The starting design is a nanobody modelled against a YlbF family regulator from Methanothermobacter.

Target sequence: MVIDPRFYKEQVEELGIEGIEIDPSSEEEALRILREVEDAIRNLKRIRYNLHMDMRLIRREYLEKMRDPDIRGDVKRRRALMDERDNLLGPYEGVDRIIDTLLEQLEEASIFLREYAGLEIASTEEW

Starting nanobody: QVQLQESGGGLVQPGSSLRLSCAASGVIIGANGMAWVRQAPGKGPEWVSSISGLDGDTWYATSVKGRFSISRDNPSKTLYLQMNSLRPEDSAVYYCARIKSTGSSFEINYRGQGTQVTVSS

Backbone model:
């Protein structure tokens, strides 16, 4: 059973990312904003993980439907199932793109804030 | 530091098209509502178009609906205004702005320095 993609978008909205301003006036303020940015990144990654798990469940469900002997030999029925699957996945993919955009911008902000505060930058891609 | 920097204005003839750009920094643009506002000489500011934060819903003033299109490119952190079928009455300084929605109203909480658009034969 999968969660309605509007629920995932509501979770993203509840993070309050629109209120984060990357305008430190001191190293102390930069560290405070950095904590907000890092918290947002962690929460977005958690939401994305759950969103991706639901998308995988949807894909698996439709893969099983296509193994049905009555479906497997019928091009029209298989096409219809693929269209139904894609229509169902579309809203999840929309939320996934929103999360990817926010993560890119927040990661860039974290790099700037670490440099402003005199910290070394760690790349998440290396680990 | 929150910064909005407009560009793309110019002198064009009626019927021409222009695309305005707004480079944004100091905010997470993919989460913020944004707007275009214009001001002609001797007149007060006039709202032109808005785009909502996460949803990207768009709205337009009646005077530009069907001719102008607002958009946002999140990877480049840029807000755009595509202006088609330009008329002399579109001549103004165009500003991009970050907006805050408070229930049924909008509040501009920062704007750039503007870019001049002049439509004249």

All structures and effects on binding described here are computed by a model, not measured. Residues are numbered sequentially along each chain, without an antibody numbering scheme.

The nanobody's first binding loop, CDR1, lies against target helices. Its Ile28 packs against target Ile17, Gln105 and Leu106, while the backbones of Ile29 and Gly30 hydrogen-bond to that same glutamine. Binder Ala31 and Asn32 rest against target Glu18, and binder Gln1 and Gly26 form backbone hydrogen bonds with Ile22 in a target loop. Salt bridges join binder Asp55, Lys77 and Arg98 to target Lys9, Glu108 and Glu21, respectively.

Each mutant is made from, and compared with, the best design so far: the incumbent.

## Mutant 1: Leu54His

Leu54His, in CDR2, makes the nanobody less likely to bind, by the model. Leucine lies against target Glu13, and a more polar, rigid ring may fit there less well. The mutant has no reliable pose to confirm this.

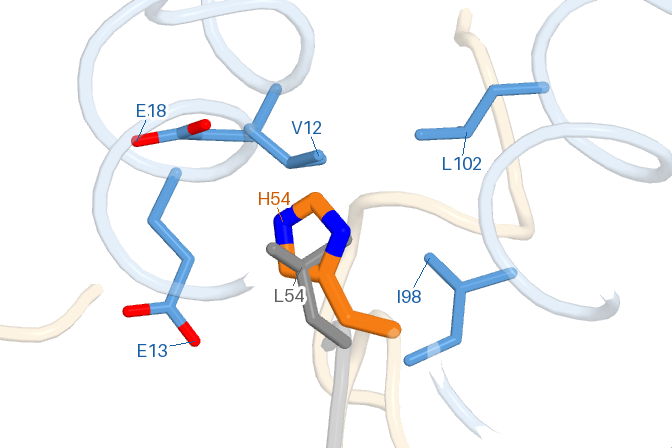
Leu54His, with the old side chain gray, the new one orange, and target Val12, Glu13, Glu18, Ile98 and Leu102 blue. Each close-up shows one of several predicted models, with close polar atoms joined by dashes; a bond that most other predictions lack is treated as absent in the text.

## Mutant 2: Gly30Leu

With Gly30Leu in CDR1, the model rates binding less likely. Glycine bonds to target Gln105 through its backbone and needs little room. Leucine may crowd the site, although the mutant's placement is uncertain.

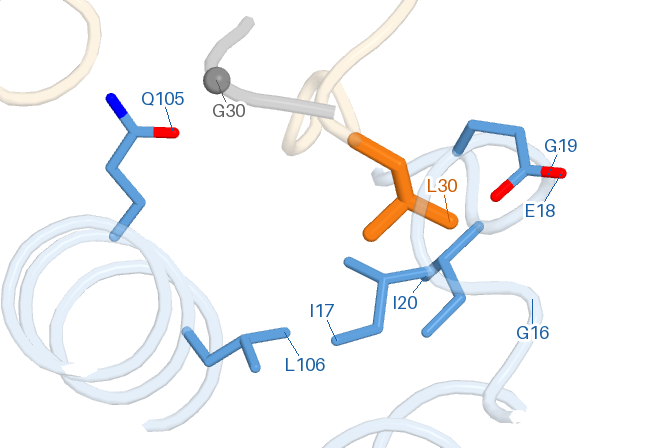
Gly30Leu laid onto the earlier design's pose, near target Ile17, Glu18, Gln105 and Leu106.

## Mutant 3: Gly30Tyr

The Gly30Tyr mutant is far less likely to bind, by the model. No dependable pose shows whether the bond to target Gln105 survives. An aromatic ring is plausibly even harder to accommodate than leucine, and the starting design remains the incumbent.

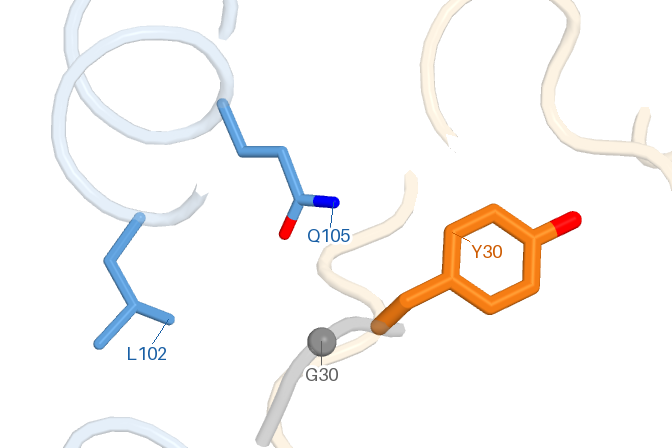
Gly30Tyr beside target Leu102 and Gln105.

## Mutant 4: Gly30Ala

Gly30Ala makes binding far more likely in the model and is carried forward. The backbone bond to target Gln105 persists. Binder Leu54 gains packing against target Leu102, while binder Gln1 loses its bond to target Ile22. A methyl group may restrain the flexible loop while fitting where leucine and tyrosine cannot.

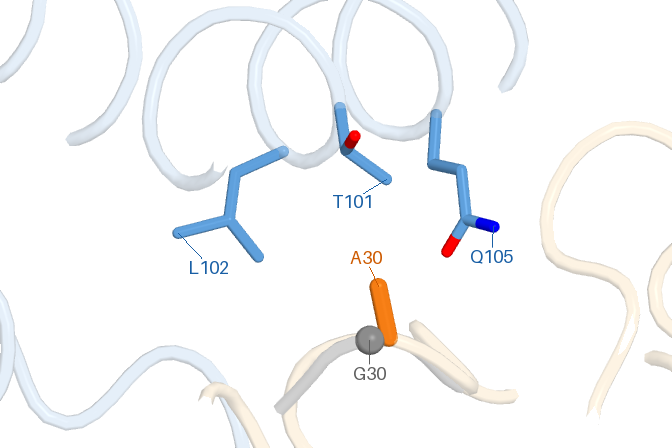
Gly30Ala with target Thr101, Leu102 and Gln105.

## Mutant 5: Ala31Gln

Ala31Gln, at the next CDR1 position, is predicted to be far less likely to bind than the new incumbent. Alanine nestles against target Ile17 and Glu18. The mutant cannot be placed confidently, but a long polar side chain may simply lack room there.

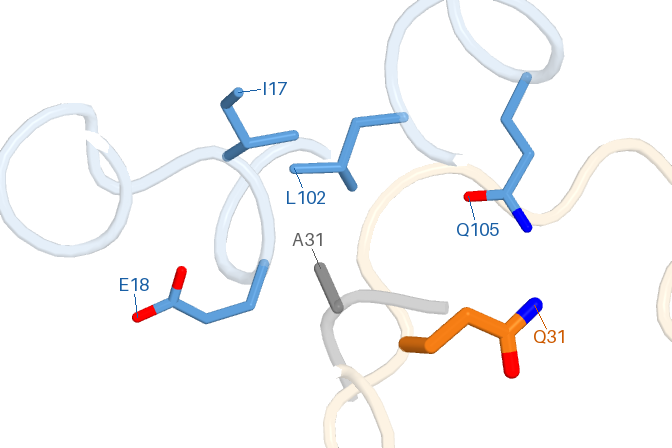
Ala31Gln among target Ile17, Glu18, Leu102 and Gln105.

## Mutant 6: Asp55Ile

Asp55Ile in CDR2 lowers the modelled likelihood of binding. Aspartate forms a salt bridge with target Lys9, whereas isoleucine only leans against that residue. Nonpolar contact with the lysine apparently does not repay the lost charge pairing.

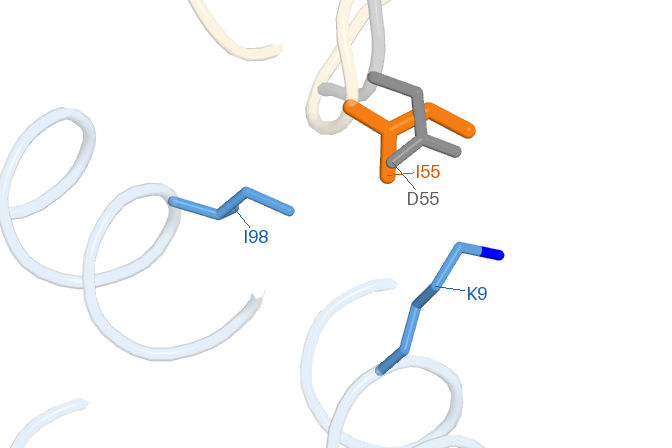
Asp55Ile with target Lys9 and Ile98.

## Mutant 7: Ile29Phe

Ile29Phe in CDR1 gives a nanobody more likely to bind, by the model, and joins Gly30Ala in the incumbent. Both residues bond to target Gln105 through the backbone. Elsewhere, binder Ile28 now reaches target Ile22, and the backbone of binder Gln1 bonds to target Asp23. The ring may therefore help indirectly, by adjusting how the loop sits.

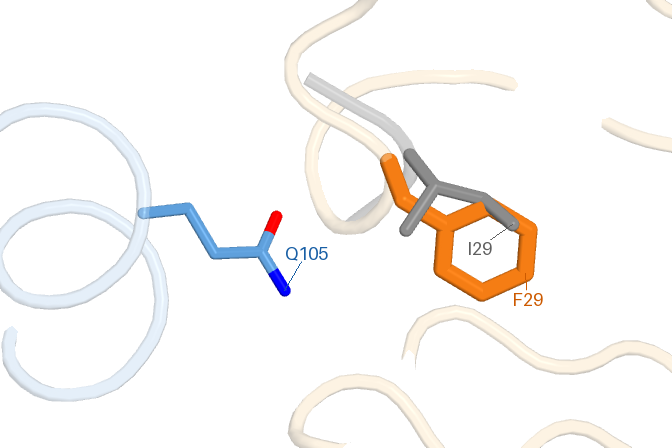
Ile29Phe next to target Gln105.

## Mutant 8: Ala31Leu

After Ala31Leu, the model finds binding far less likely. Alanine's contact with target Ile17 and Glu18 gives way to an uncertain pose. Since nonpolar leucine and polar glutamine both fare badly, size is a likelier cause than polarity.

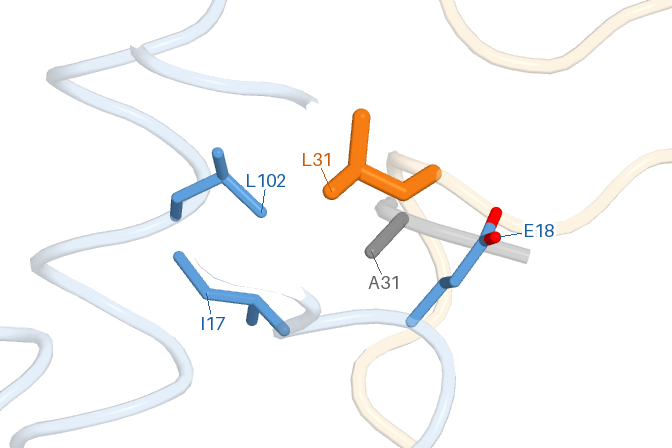
Ala31Leu with target Ile17, Glu18 and Leu102.

## Mutant 9: Ile28Leu

Ile28Leu in CDR1 sharply reduces the predicted likelihood of binding. Leucine keeps contact with target Ile22, Gln105 and Leu106 but trades Ile17 for Ile20. The hold on the target loop also suffers: binder Gln1 and Gly26 lose their hydrogen bonds to target Asp23 and Ile22, and binder Val2 leaves target Glu21. These side chains are isomers, so the branch position seems to matter for seating the surrounding backbone.

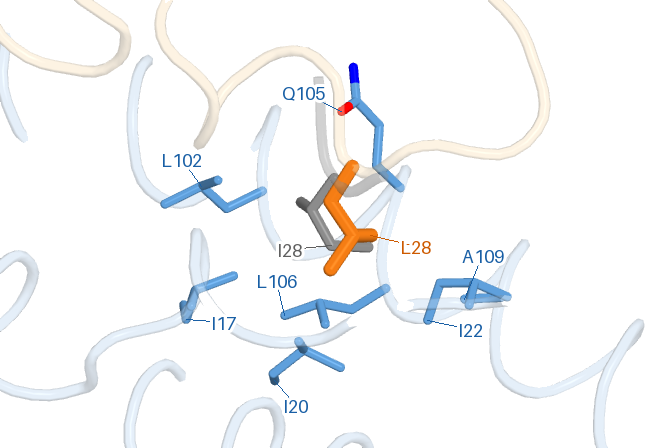
Ile28Leu among target Ile17, Ile20, Ile22, Gln105 and Leu106.

## Mutant 10: Asn109Ile

With Asn109Ile in CDR3, the nanobody is more likely to bind, by the model, and becomes the incumbent. Neither side chain touches the target consistently, but binder Arg98 gains a hydrogen bond to the backbone of target Glu18. An effect on CDR3 shape is possible, though direct contacts do not explain the gain.

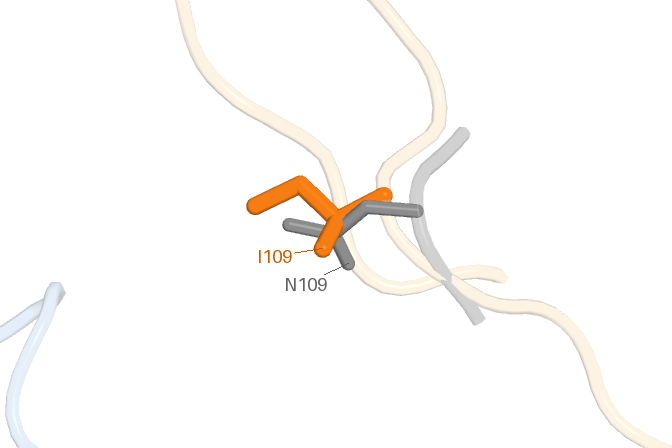
Asn109Ile, with no target residue close enough to draw.

## Mutant 11: Ala31Leu in a new background

Ala31Leu, now made alongside Asn109Ile, again leaves binding far less likely in the model. The incumbent's alanine still sits against target Ile17 and Glu18, and leucine again yields no trustworthy pose. The CDR3 change does not appear to make room here.

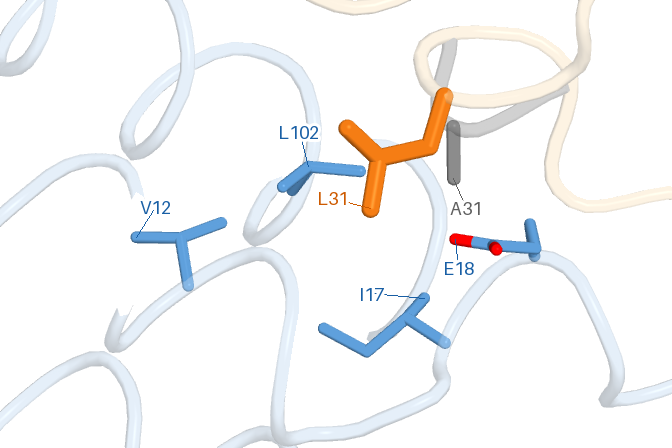
Ala31Leu near target Val12, Ile17, Glu18 and Leu102.

## Mutant 12: Ala31His

For Ala31His, the computed chance of binding is far lower. Its pose is unresolved, leaving the fate of the contacts with target Ile17 and Glu18 unknown. An amide, a branched hydrocarbon and a ring now all suggest that this space suits only a small residue.

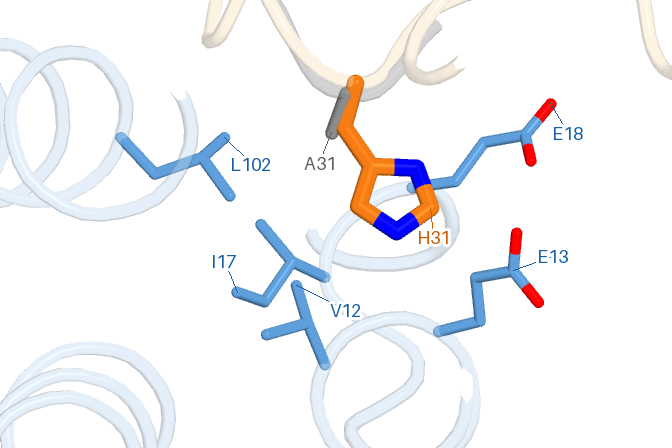
Ala31His with target Val12, Glu13, Ile17, Glu18 and Leu102.

## Mutant 13: Arg98Glu

Arg98Glu reverses a charge in CDR3, and the model judges the mutant far less likely to bind. Arginine forms a salt bridge with target Glu21 and bonds to the backbone of target Glu18. Glutamate makes no lasting contact, probably because this acidic patch repels it.

Binder Val2, Gly26 and Ala31 also lose their contacts with target Glu21, Ile22 and Glu18, respectively. A new hydrogen bond from binder Tyr110 to target Asp23 evidently cannot compensate.

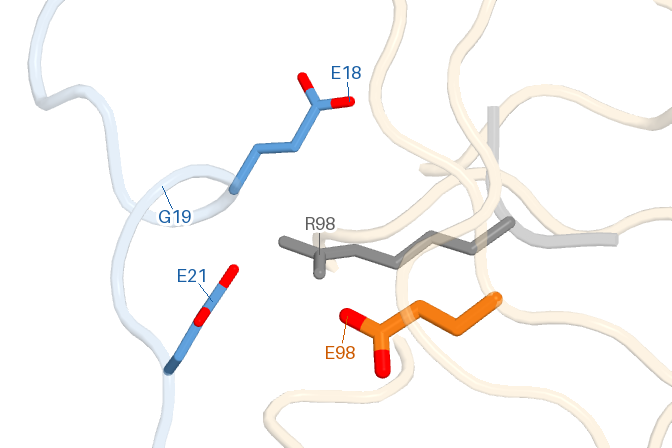
Arg98Glu beside target Glu18, Gly19 and Glu21.

## Mutant 14: Leu54Met

Leu54Met leaves the predicted likelihood of binding about the same, so the incumbent keeps leucine. Methionine preserves packing against target Val12, Glu13 and Ile98 but loses Leu102. Taken with the earlier histidine mutant, this suggests a site that prefers nonpolar side chains while allowing some variation in shape.

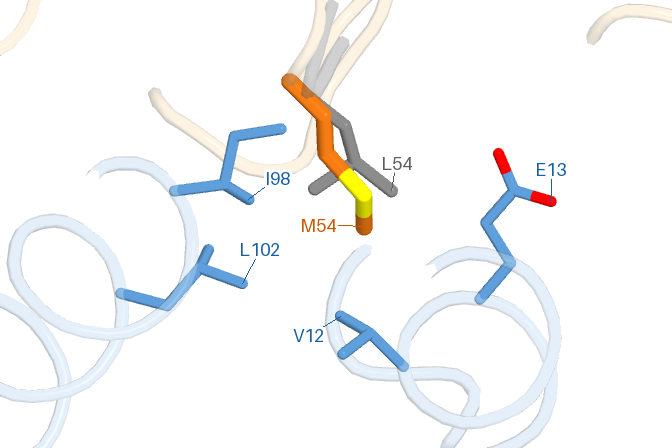
Leu54Met among target Val12, Glu13, Ile98 and Leu102.

## Mutant 15: Asn32Ser

The Asn32Ser substitution in CDR1 makes binding far less likely, by the model. Asparagine both lies against target Glu18 and hydrogen-bonds to its backbone. Serine only grazes that residue, and is probably too short to do the same work. Binder Arg98 gains packing against target Glu21, while binder Val2 loses it.

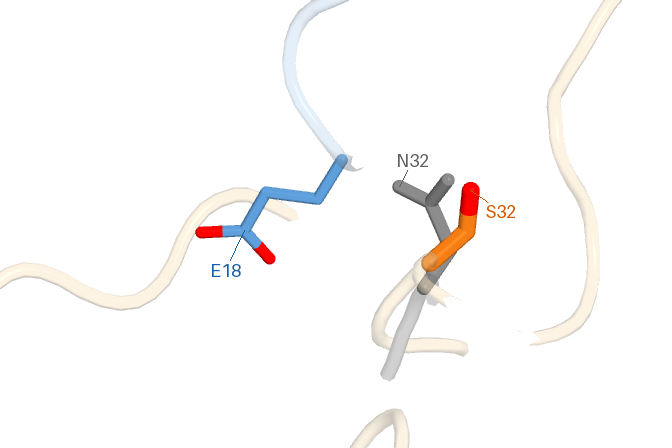
Asn32Ser next to target Glu18.

## What this target wants

The best design overall is mutant 10, which combines Ile29Phe, Gly30Ala and Asn109Ile. Its interface is confidently predicted, and the model rates it far more likely to bind than the start.

Final nanobody: QVQLQESGGGLVQPGSSLRLSCAASGVIFAANGMAWVRQAPGKGPEWVSSISGLDGDTWYATSVKGRFSISRDNPSKTLYLQMNSLRPEDSAVYYCARIKSTGSSFEIIYRGQGTQVTVSS

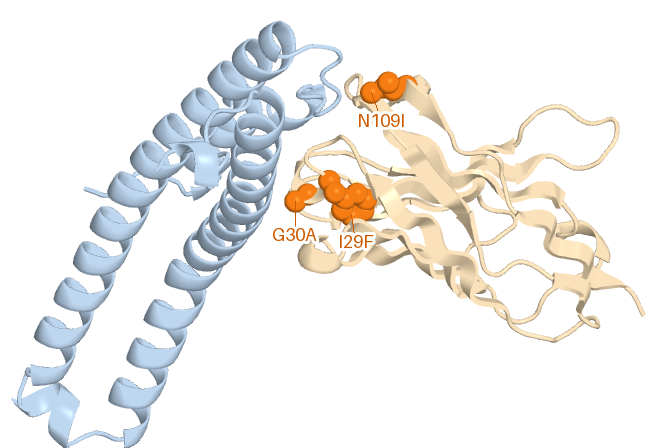
The final complex, with the target pale blue, the binder pale orange, and the side chains changed by Ile29Phe, Gly30Ala and Asn109Ile as orange spheres.

The predictions favor a closely fitted CDR1, anchored by backbone hydrogen bonds to target Ile22 and Gln105. In this binder loop, they prefer isoleucine at 28 for hydrophobic packing, alanine at both 30 and 31, and asparagine at 32 to reach the backbone of target Glu18. Binder Phe29 and Ile109 seem to help indirectly.

Around that core, they favor leucine or methionine at binder position 54 and complementary charges: binder Asp55 against target Lys9, and binder Arg98 against target Glu21. Binder Asn74 and Lys77 also engage target Gln105 and Glu108, but no mutant tests them.

The binder changes to avoid, by the model, are bulk at 30 or 31, shifted branching at 28, a shorter side chain at 32, histidine at 54, loss of the charge at 55, and an acid at 98 facing the target's glutamates.